Client: Which surface does my minibinder cover? The target is a deacetylase sirtuin-type domain-containing protein from Pseudomonadota.

Target sequence: MTKSIQVISASKFATTFSLRPELHAWLLGAGASAASGIPTGYDMILDFKAKLYCQETRFPRRNVDPSDPLWVQRIDEFFSRTPLLPPPNDPTEYAAAFEAIYPQETHRRQYIDDAISKGTPCFGHRMLAGLITAAKTPCVFTTNFDSLIEDSSLLAASLMPPGTAAKPRVATLDSANVATRCLDEADWPLVAKLHGELSVHFPEKHYP

Starting binder: GYSFQKVELPDHYLLIVTPEDDPDARTHIVFDSLRGARDGIAIVNVYLPRRKRLVRLRLRVNLDRNTAEILSERS

Predicted structure:
């Protein structure tokens, strides 16, 4: 059943949040990491496809701008005629392109580690870190690979009197039972990382 | 069920998902939506503090028409 979305003002949102902040959870998507200088999964797909294109055509990678729409179209047209990859926007496109350019898992991990190392906390990370260390939010969920929330929480705690900062529990897919236990026991605050190994979820294209 | 609210900011939207049986609980999803009509599928996780569990929703969202439809829900 289709439901209406009620539009509310920023001031009404702030008032509602201020009353019971402990009942509000946060989901951070790729936009928070992009504001911090970490490429999104979409940026990574464009990079992978540009690298594959250059490999296949022997065109110099430095002469390709993967963010240029004309280059995106040219590269997509190449792969439509040379079907090495799923179609654009296929749910498997990221994993297929990543694996095609970096067949070895260790190289894929190094790529992610290098990309993450460029990131610095944005305002959102610092604001949520303050809420976490003050025990004002039970949980933050993220689909991102970085540790900027954790790092910001350590910094925020270092600015507080010793022993006064709440310490977040960090849960990943490898420790999903930690997240379940924290939720069951209200052992807050919790930072839950929802990503699989290298899977990244994109918003679907908007259709009329 | 769930109810949906939107807060429009200069460069993005917040989609707020509220379980109807716990109207004080909110999950805030940051959309990096900068312009015009937005229509698509979103997969979101909603925390239900009174039930102490996470629910995964697949939504059809139209931010121009302000409509949302739950396509699936999993615990």
């Amino acid at each position: 059943m289709t439901k209406s979305i009620q539009v509310i003002s920023a001031s009404k949102f702030a008032t509602t949040f201020s009353l019971r902040p402990e009942l509000h959870a946060w989901l951070l998507g790729a936009g928070a990491s992009a504001a911090s200088g970490i490429p999104t999964g979409y940026d990574m797909i464009l990079d992978f496809k540009a690298k594959l294109y250059c490999q296949e055509t022997r065109f110099p990678r430095r002469n390709v701008d993967p963010s240029d729409p004309l280059w995106v179209q040219r590269i997509d047209e190449f792969f439509s005629r040379t079907p090495l990859l799923p179609p654009p926007n296929d749910p498997t496109e990221y994993a297929a392109a990543f694996e095609a350019i970096y067949p070895q898992e260790t190289h894929r991990r190094q790529y992610i580690d290098d990309a993450i190392s460029k990131g610095t906390p944005c305002f959102g990370h610092r604001m949520l870190a303050g809420l976490i260390t003050a025990a004002k939010t039970p949980c933050v969920f993220t689909t991102n690979f970085d540790s900027l929330i954790e790092d910001s929480s350590l910094l925020a705690a270092s600015l507080m009197p010793p022993g006064t900062a709440a310490k977040p529990r960090v849960a990943t897919l490898d420790s999903a039972n930690v997240a379940t236990r924290c939720l069951d026991e209200a052992d807050w605050p919790l930072v839950a990382k929802l990503h699989g190994e290298l899977s990244v979820h994109f918003p679907e294209k908007h259709y009329p | 069920g769930y109810s949906f609210q939107k807060v429009e900011l200069p460069d993005h939207y917040l989609l707020i998902v509220t379980p109807e049986d716990d109207p004080d609980a909110r999950t805030h999803i940051v959309f990096d939506s900068l312009r015009g009509a937005r229509d698509g599928i979103a997969i979101v996780n909603v925390y239900l503090p009174r039930r102490k569990r996470l629910v995964r929703l697949r939504l059809r969202v139209n931010l121009d028409r302000n409509t949302a439809e739950i396509l699936s829900e999993r615990s």

Consultant: It covers the target's extended N-terminal segment, the helix bearing F13, the strand from H24 to L27, and a hydrophobic patch around F141 and L183. The binder's strands pair with the target backbone and lay side chains over the nonpolar parts. Every structure and binding effect here is a computational judgment about a modelled interface, not a measurement.

Client: With the starting binder as the template, meaning the best design so far, what does K6P+G40L do?

Consultant: The predicted effect is strongly negative, and no reliable pose emerges. Binder K6 makes backbone hydrogen bonds with target Q6 and I8, while G40 sits in a binder loop without stable contact. Proline lacks an amide hydrogen and fits strands poorly, so it plausibly breaks the pairing, though G40L could also contribute.

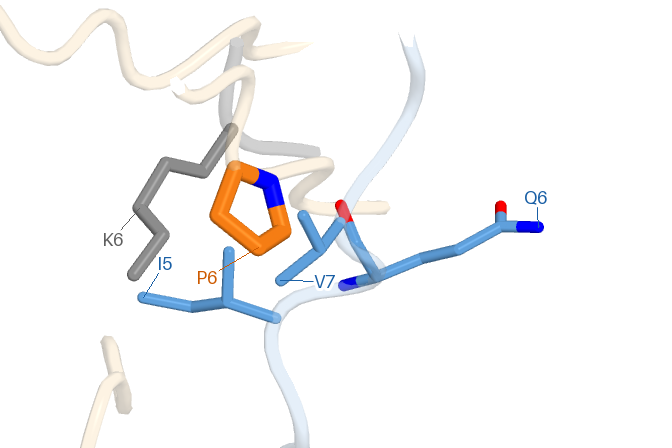
K6P laid onto the template's pose near target I5, Q6 and V7, with the old side chain gray, the new one orange and target residues blue. The close-ups each come from a single predicted structure, whose polar contacts are dashed; only those that persist from model to model count as bonds in the text.

Client: How about A25P+I43T?

Consultant: This candidate is predicted to bind better and becomes the template. Binder P25 only grazes target L23, as the alanine does, but T43 rests against target E197, where I43 has no lasting contact. The pose shifts, and backbone pairing with target L23 passes from binder R26 to T27. Proline may stiffen the loop, and threonine may suit a charged neighbor, but their contributions cannot be separated.

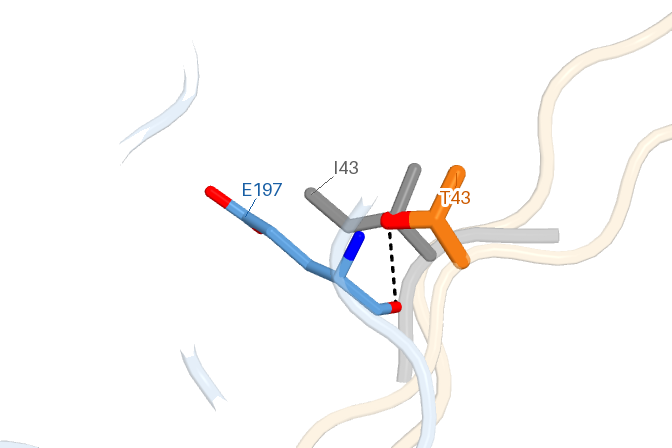
I43T beside target E197, with the old binder laid onto the new pose.

Client: What happens with F4L+L15K?

Consultant: It is predicted to bind far worse, with no dependable placement on the target. In the template, binder F4 lies against target K3 and I5, and binder L15 also meets I5. Shrinking the aromatic residue while adding a charge probably spoils this hydrophobic cluster, although either mutation could be responsible.

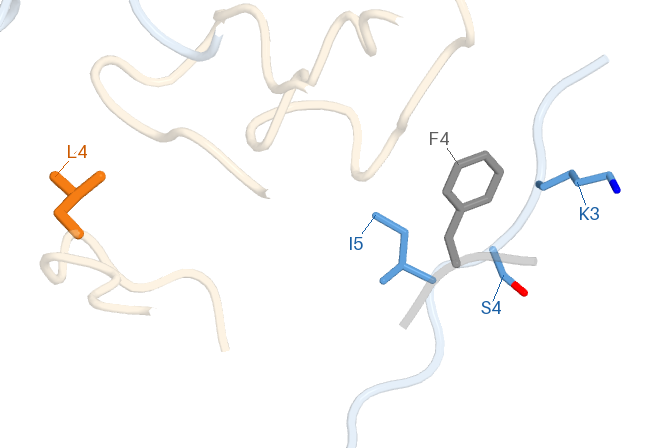
F4L laid onto the template's pose, near target K3, S4 and I5.

Client: And V7I, in the first strand?

Consultant: Predicted binding is about the same, so the template keeps valine. Binder V7 already touches target I8, A10 and F13, and isoleucine adds target S9. Both are branched, nonpolar strand formers, and valine seems large enough for the job.

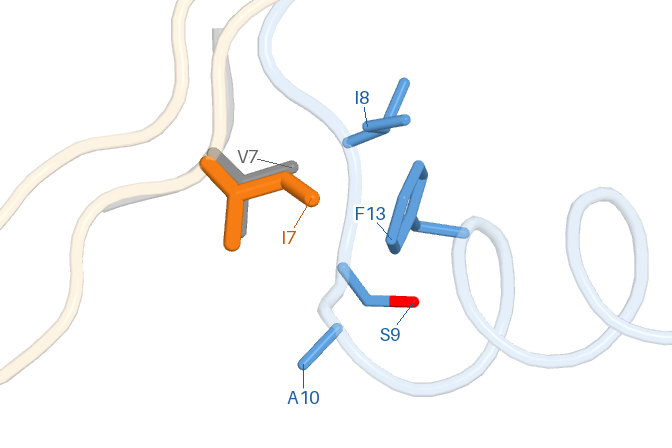
V7I among target I8, S9, A10 and F13.

Client: What about N66S?

Consultant: The predicted effect is neutral, and N66 stays. Either residue leans on target I5 and makes a backbone hydrogen bond with it. That bond needs no side-chain atoms, which may explain the tolerance.

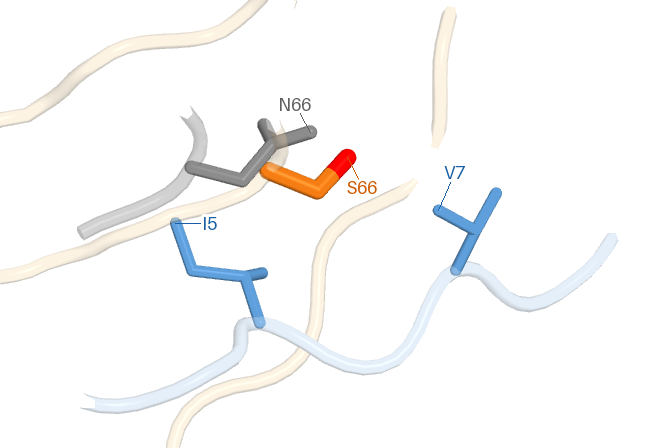
N66S next to target I5 and V7.

Client: How does R26K compare?

Consultant: It comes out level in the prediction and is not kept. This binder loop residue trades contact with target L23 for a hydrogen bond to the backbone of target E22, retaining its positive charge. A salt bridge also appears between binder K52 and target D184, without evident net benefit.

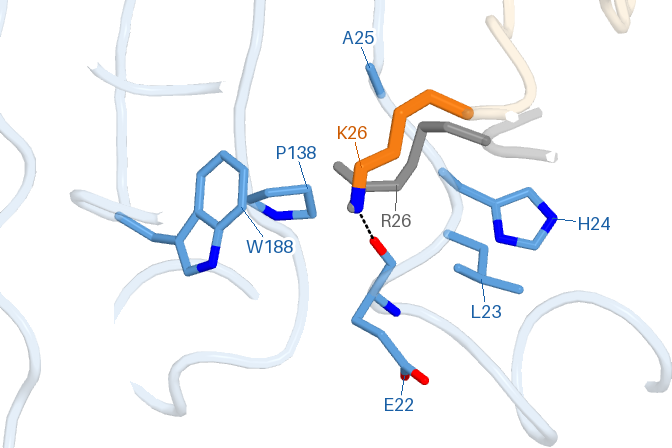
R26K with target E22 to A25, P138 and W188.

Client: What does P49F do?

Consultant: The predicted effect is positive, and this becomes the template. Binder P49, in the fourth strand, has no stable partner, whereas phenylalanine reaches target F141, A179 and L183. The ring probably helps by burying this hydrophobic patch, and removing proline may also ease the strand. The pose shifts too: binder F31 meets target G124 and binder S33 meets target G31, while binder Y47 leaves target L183.

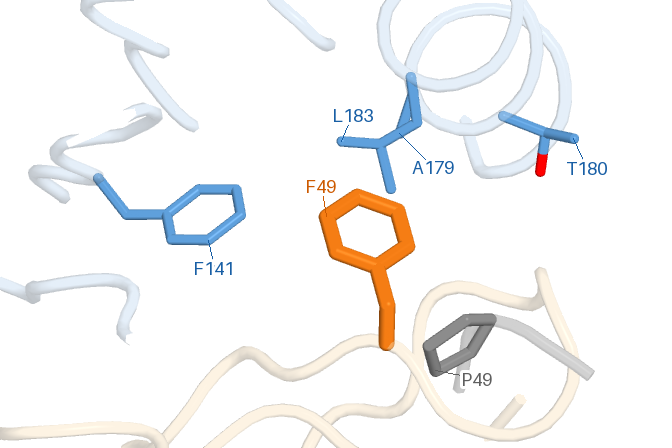
P49F with target F141, A179, T180 and L183, the old binder laid onto the new pose.

Client: And R38M?

Consultant: Predicted binding hardly moves, and the template stands. From a binder loop, R38 lies against target Y42 and hydrogen-bonds to target N89, and methionine gives up both. Those contacts may be worth little because water competes for exposed polar groups.

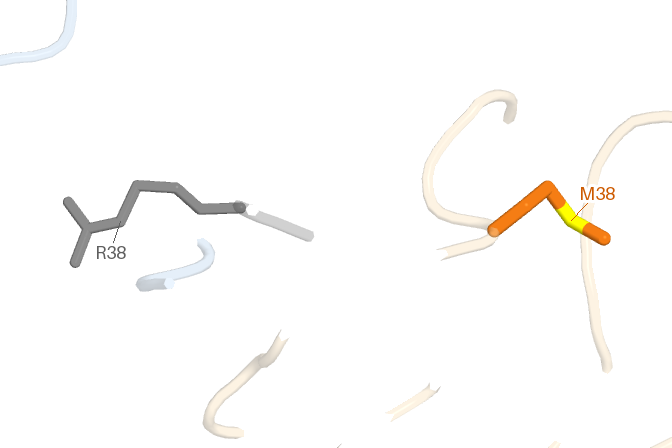
R38M with the old binder laid onto the new pose and no target residue near enough to draw.

Client: What comes of I29V?

Consultant: No real change is predicted, so I29 remains. In the template's pose, binder I29 covers target F13, H24 and W26 while its backbone pairs with target A25 and L27. Valine loses H24 but keeps the rest, apparently enough to do the same work.

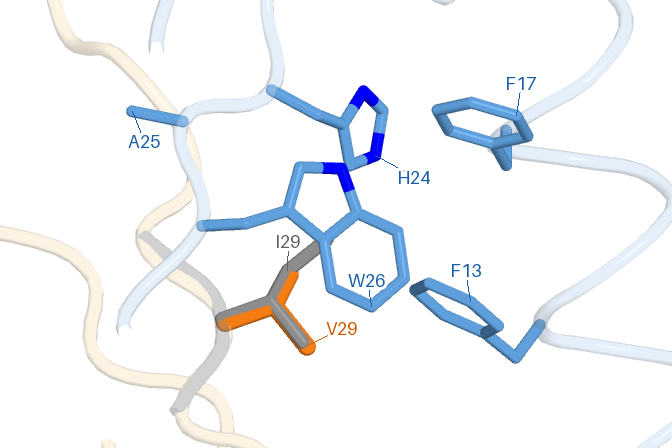
I29V facing target F13, F17, H24, A25 and W26.

Client: And I29W at the same position?

Consultant: That candidate is predicted to bind worse and is dropped. Tryptophan retains isoleucine's partners, so the local contacts alone don't explain it. Elsewhere, binder Y47 loses target L27, and binder R38 loses its bond to target N89. Since valine is tolerated, my inference is that the bulky ring fits awkwardly and disturbs nearby packing.

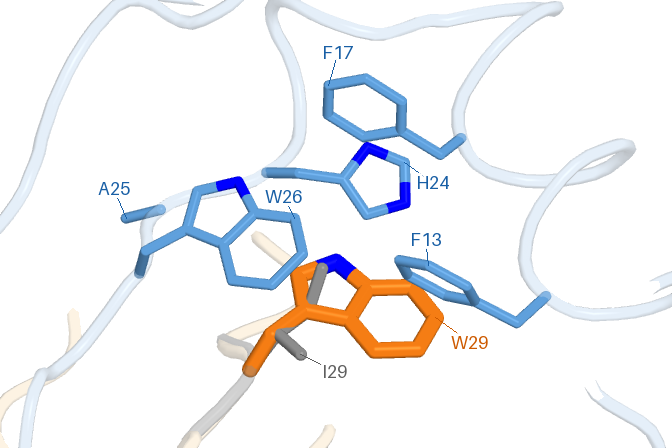
I29W facing target F13, F17, H24, A25 and W26.

Client: How does N66D fare?

Consultant: It is expected to bind about as well as the template, which stays. Aspartate preserves the backbone bond to target I5 and adds contact with target V7. Farther away, binder R35 forms a salt bridge with target D43 while binder F31 leaves target G124. Even a negative charge seems acceptable at position 66.

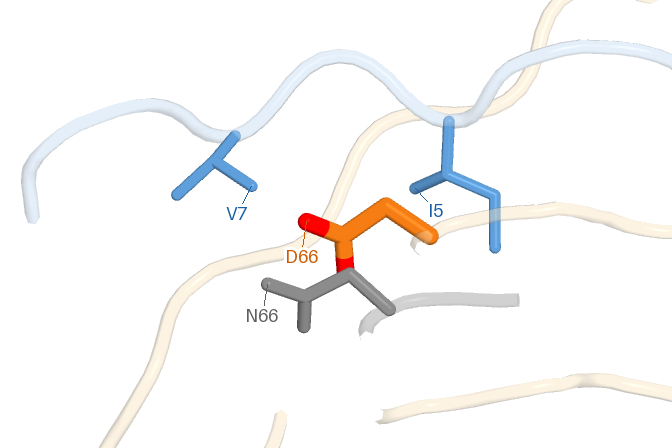
N66D next to target I5 and V7.

Client: What about R38G?

Consultant: The predicted effect is neutral, and the mutation is not carried forward. Removing the side chain removes its contacts with target Y42 and N89. Together with the methionine result, this suggests the interface depends little on binder R38.

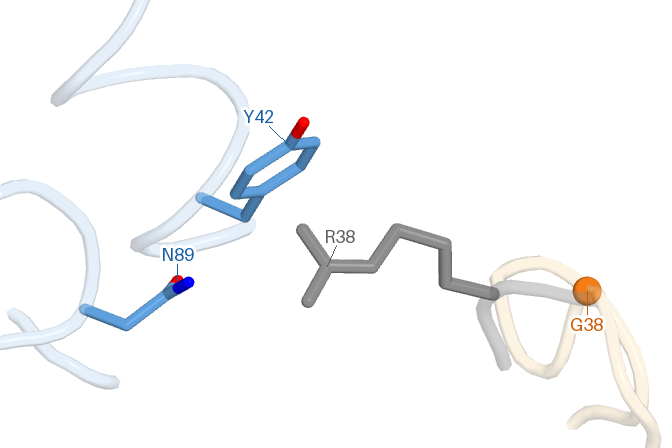
R38G near target Y42 and N89.

Client: And N66T?

Consultant: Again the prediction is essentially unchanged, as is the template. Threonine holds the backbone bond to target I5 and touches target V7. With serine, aspartate and threonine all matching asparagine, this binder position appears to contribute mainly through its backbone.

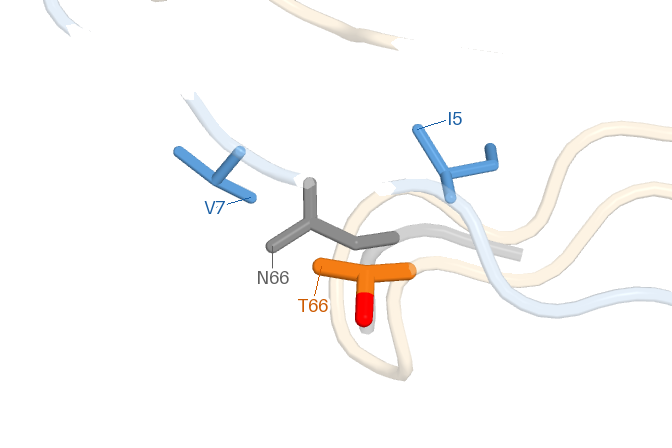
N66T next to target I5 and V7.

Client: What does I16V do in the second strand?

Consultant: It makes no appreciable difference to predicted binding, so I16 stays. Both side chains sit against target F13, and no other contacts change. Isoleucine's extra carbon seems unnecessary for covering that ring.

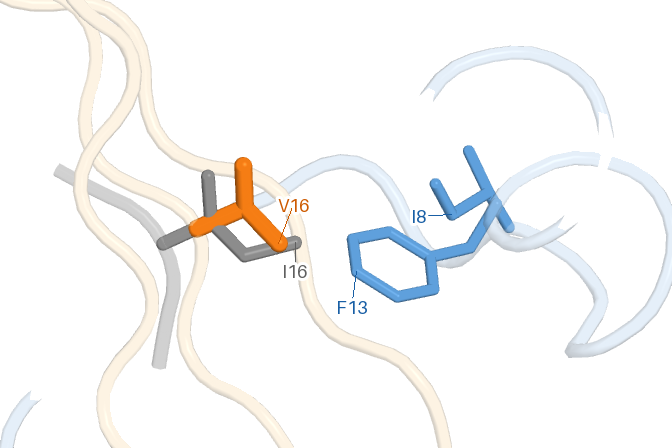
I16V beside target I8 and F13.

Client: How about E69D?

Consultant: The candidate is predicted to bind much the same and is not adopted. Binder E69 only brushes target M1 and T2, while the shorter aspartate settles against T2 and hydrogen-bonds to its backbone and side chain. However, binder Y2 loses its bond to target K3. The changes may cancel, or bonds at a chain end may simply count for little.

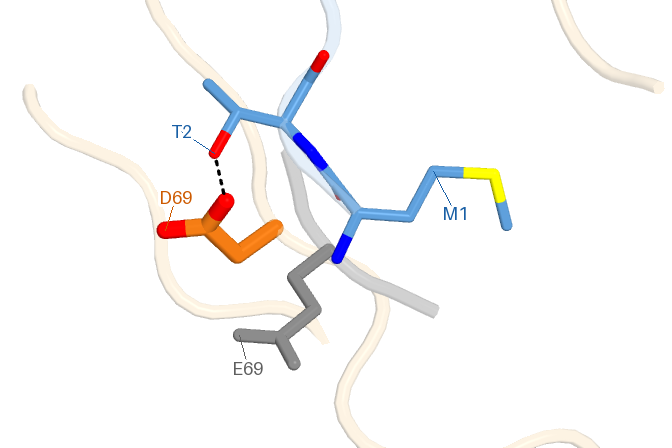
E69D beside target M1 and T2.

Client: What happens with Y47W?

Consultant: Predicted binding holds steady, and the template keeps tyrosine. Binder Y47 touches target L27, T143 and L194, whereas tryptophan retains only L194. The contacts don't explain why that loss carries no clear cost, though the larger ring might bury a similar area.

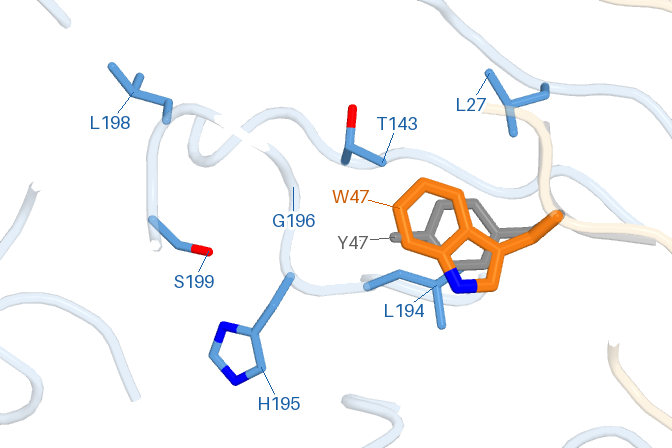
Y47W among target residues including L27, T143, L194 and L198.

Client: And G36A?

Consultant: The predicted effect is negligible, so G36 remains. This binder loop position skims target T40 as glycine and target G31 as alanine. The added methyl group seems to find nothing substantial to fill.

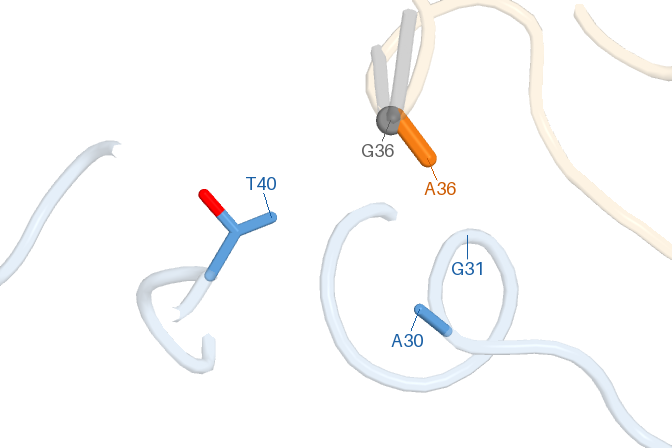
G36A near target A30, G31 and T40.

Client: What does H28V do?

Consultant: It is predicted to bind better and becomes the template. In the preceding pose, binder H28 makes only glancing contact with target A25, while valine fits against target A25 and W26. Binder I29 also gains target F17, and binder F49 gains target W188. Valine favors strands and is nonpolar, so it plausibly seats the third strand more snugly along the target's.

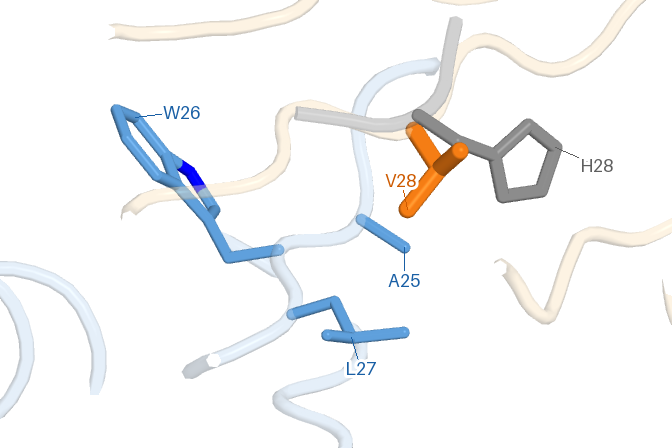
H28V alongside target A25, W26 and L27.

Client: Which design is best overall?

Consultant: The one carrying A25P+H28V+I43T+P49F. It is predicted to bind far better than the starting binder, and its interface is modelled with confidence.

Final binder: GYSFQKVELPDHYLLIVTPEDDPDPRTVIVFDSLRGARDGIATVNVYLFRRKRLVRLRLRVNLDRNTAEILSERS

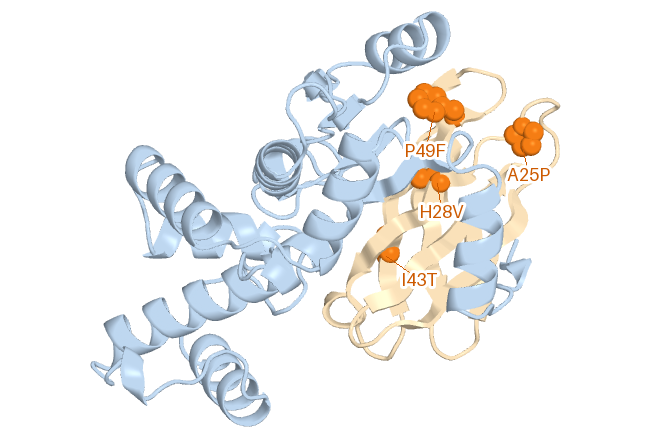
The whole final complex, with the target pale blue, the binder pale orange and side chains that differ from the start as orange spheres.

Client: So what does this target want from a binder?

Consultant: The predictions favor backbone pairing supported by well-sized hydrophobic side chains. Binder F4, K6, N66 and A68 pair with the target's N-terminal segment, and binder T27, I29 and F31 pair along target L23 to G29. Around that framework, they favor valine at binder position 28, isoleucine or valine at 7, 16 and 29 against target F13, and phenylalanine at 49 for the patch of target F141, A179 and L183. Binder P25 and T43 are supported only as a pair.

They disfavor tryptophan at binder position 29. Proline in the first strand and a smaller or charged residue against target I5 also look risky, though that evidence comes from double mutations. The side chains tried at binder positions 26, 36, 38, 66 and 69 make little predicted difference, so hydrophobic fit along the strands looks more rewarding than extra polar contacts at the edges.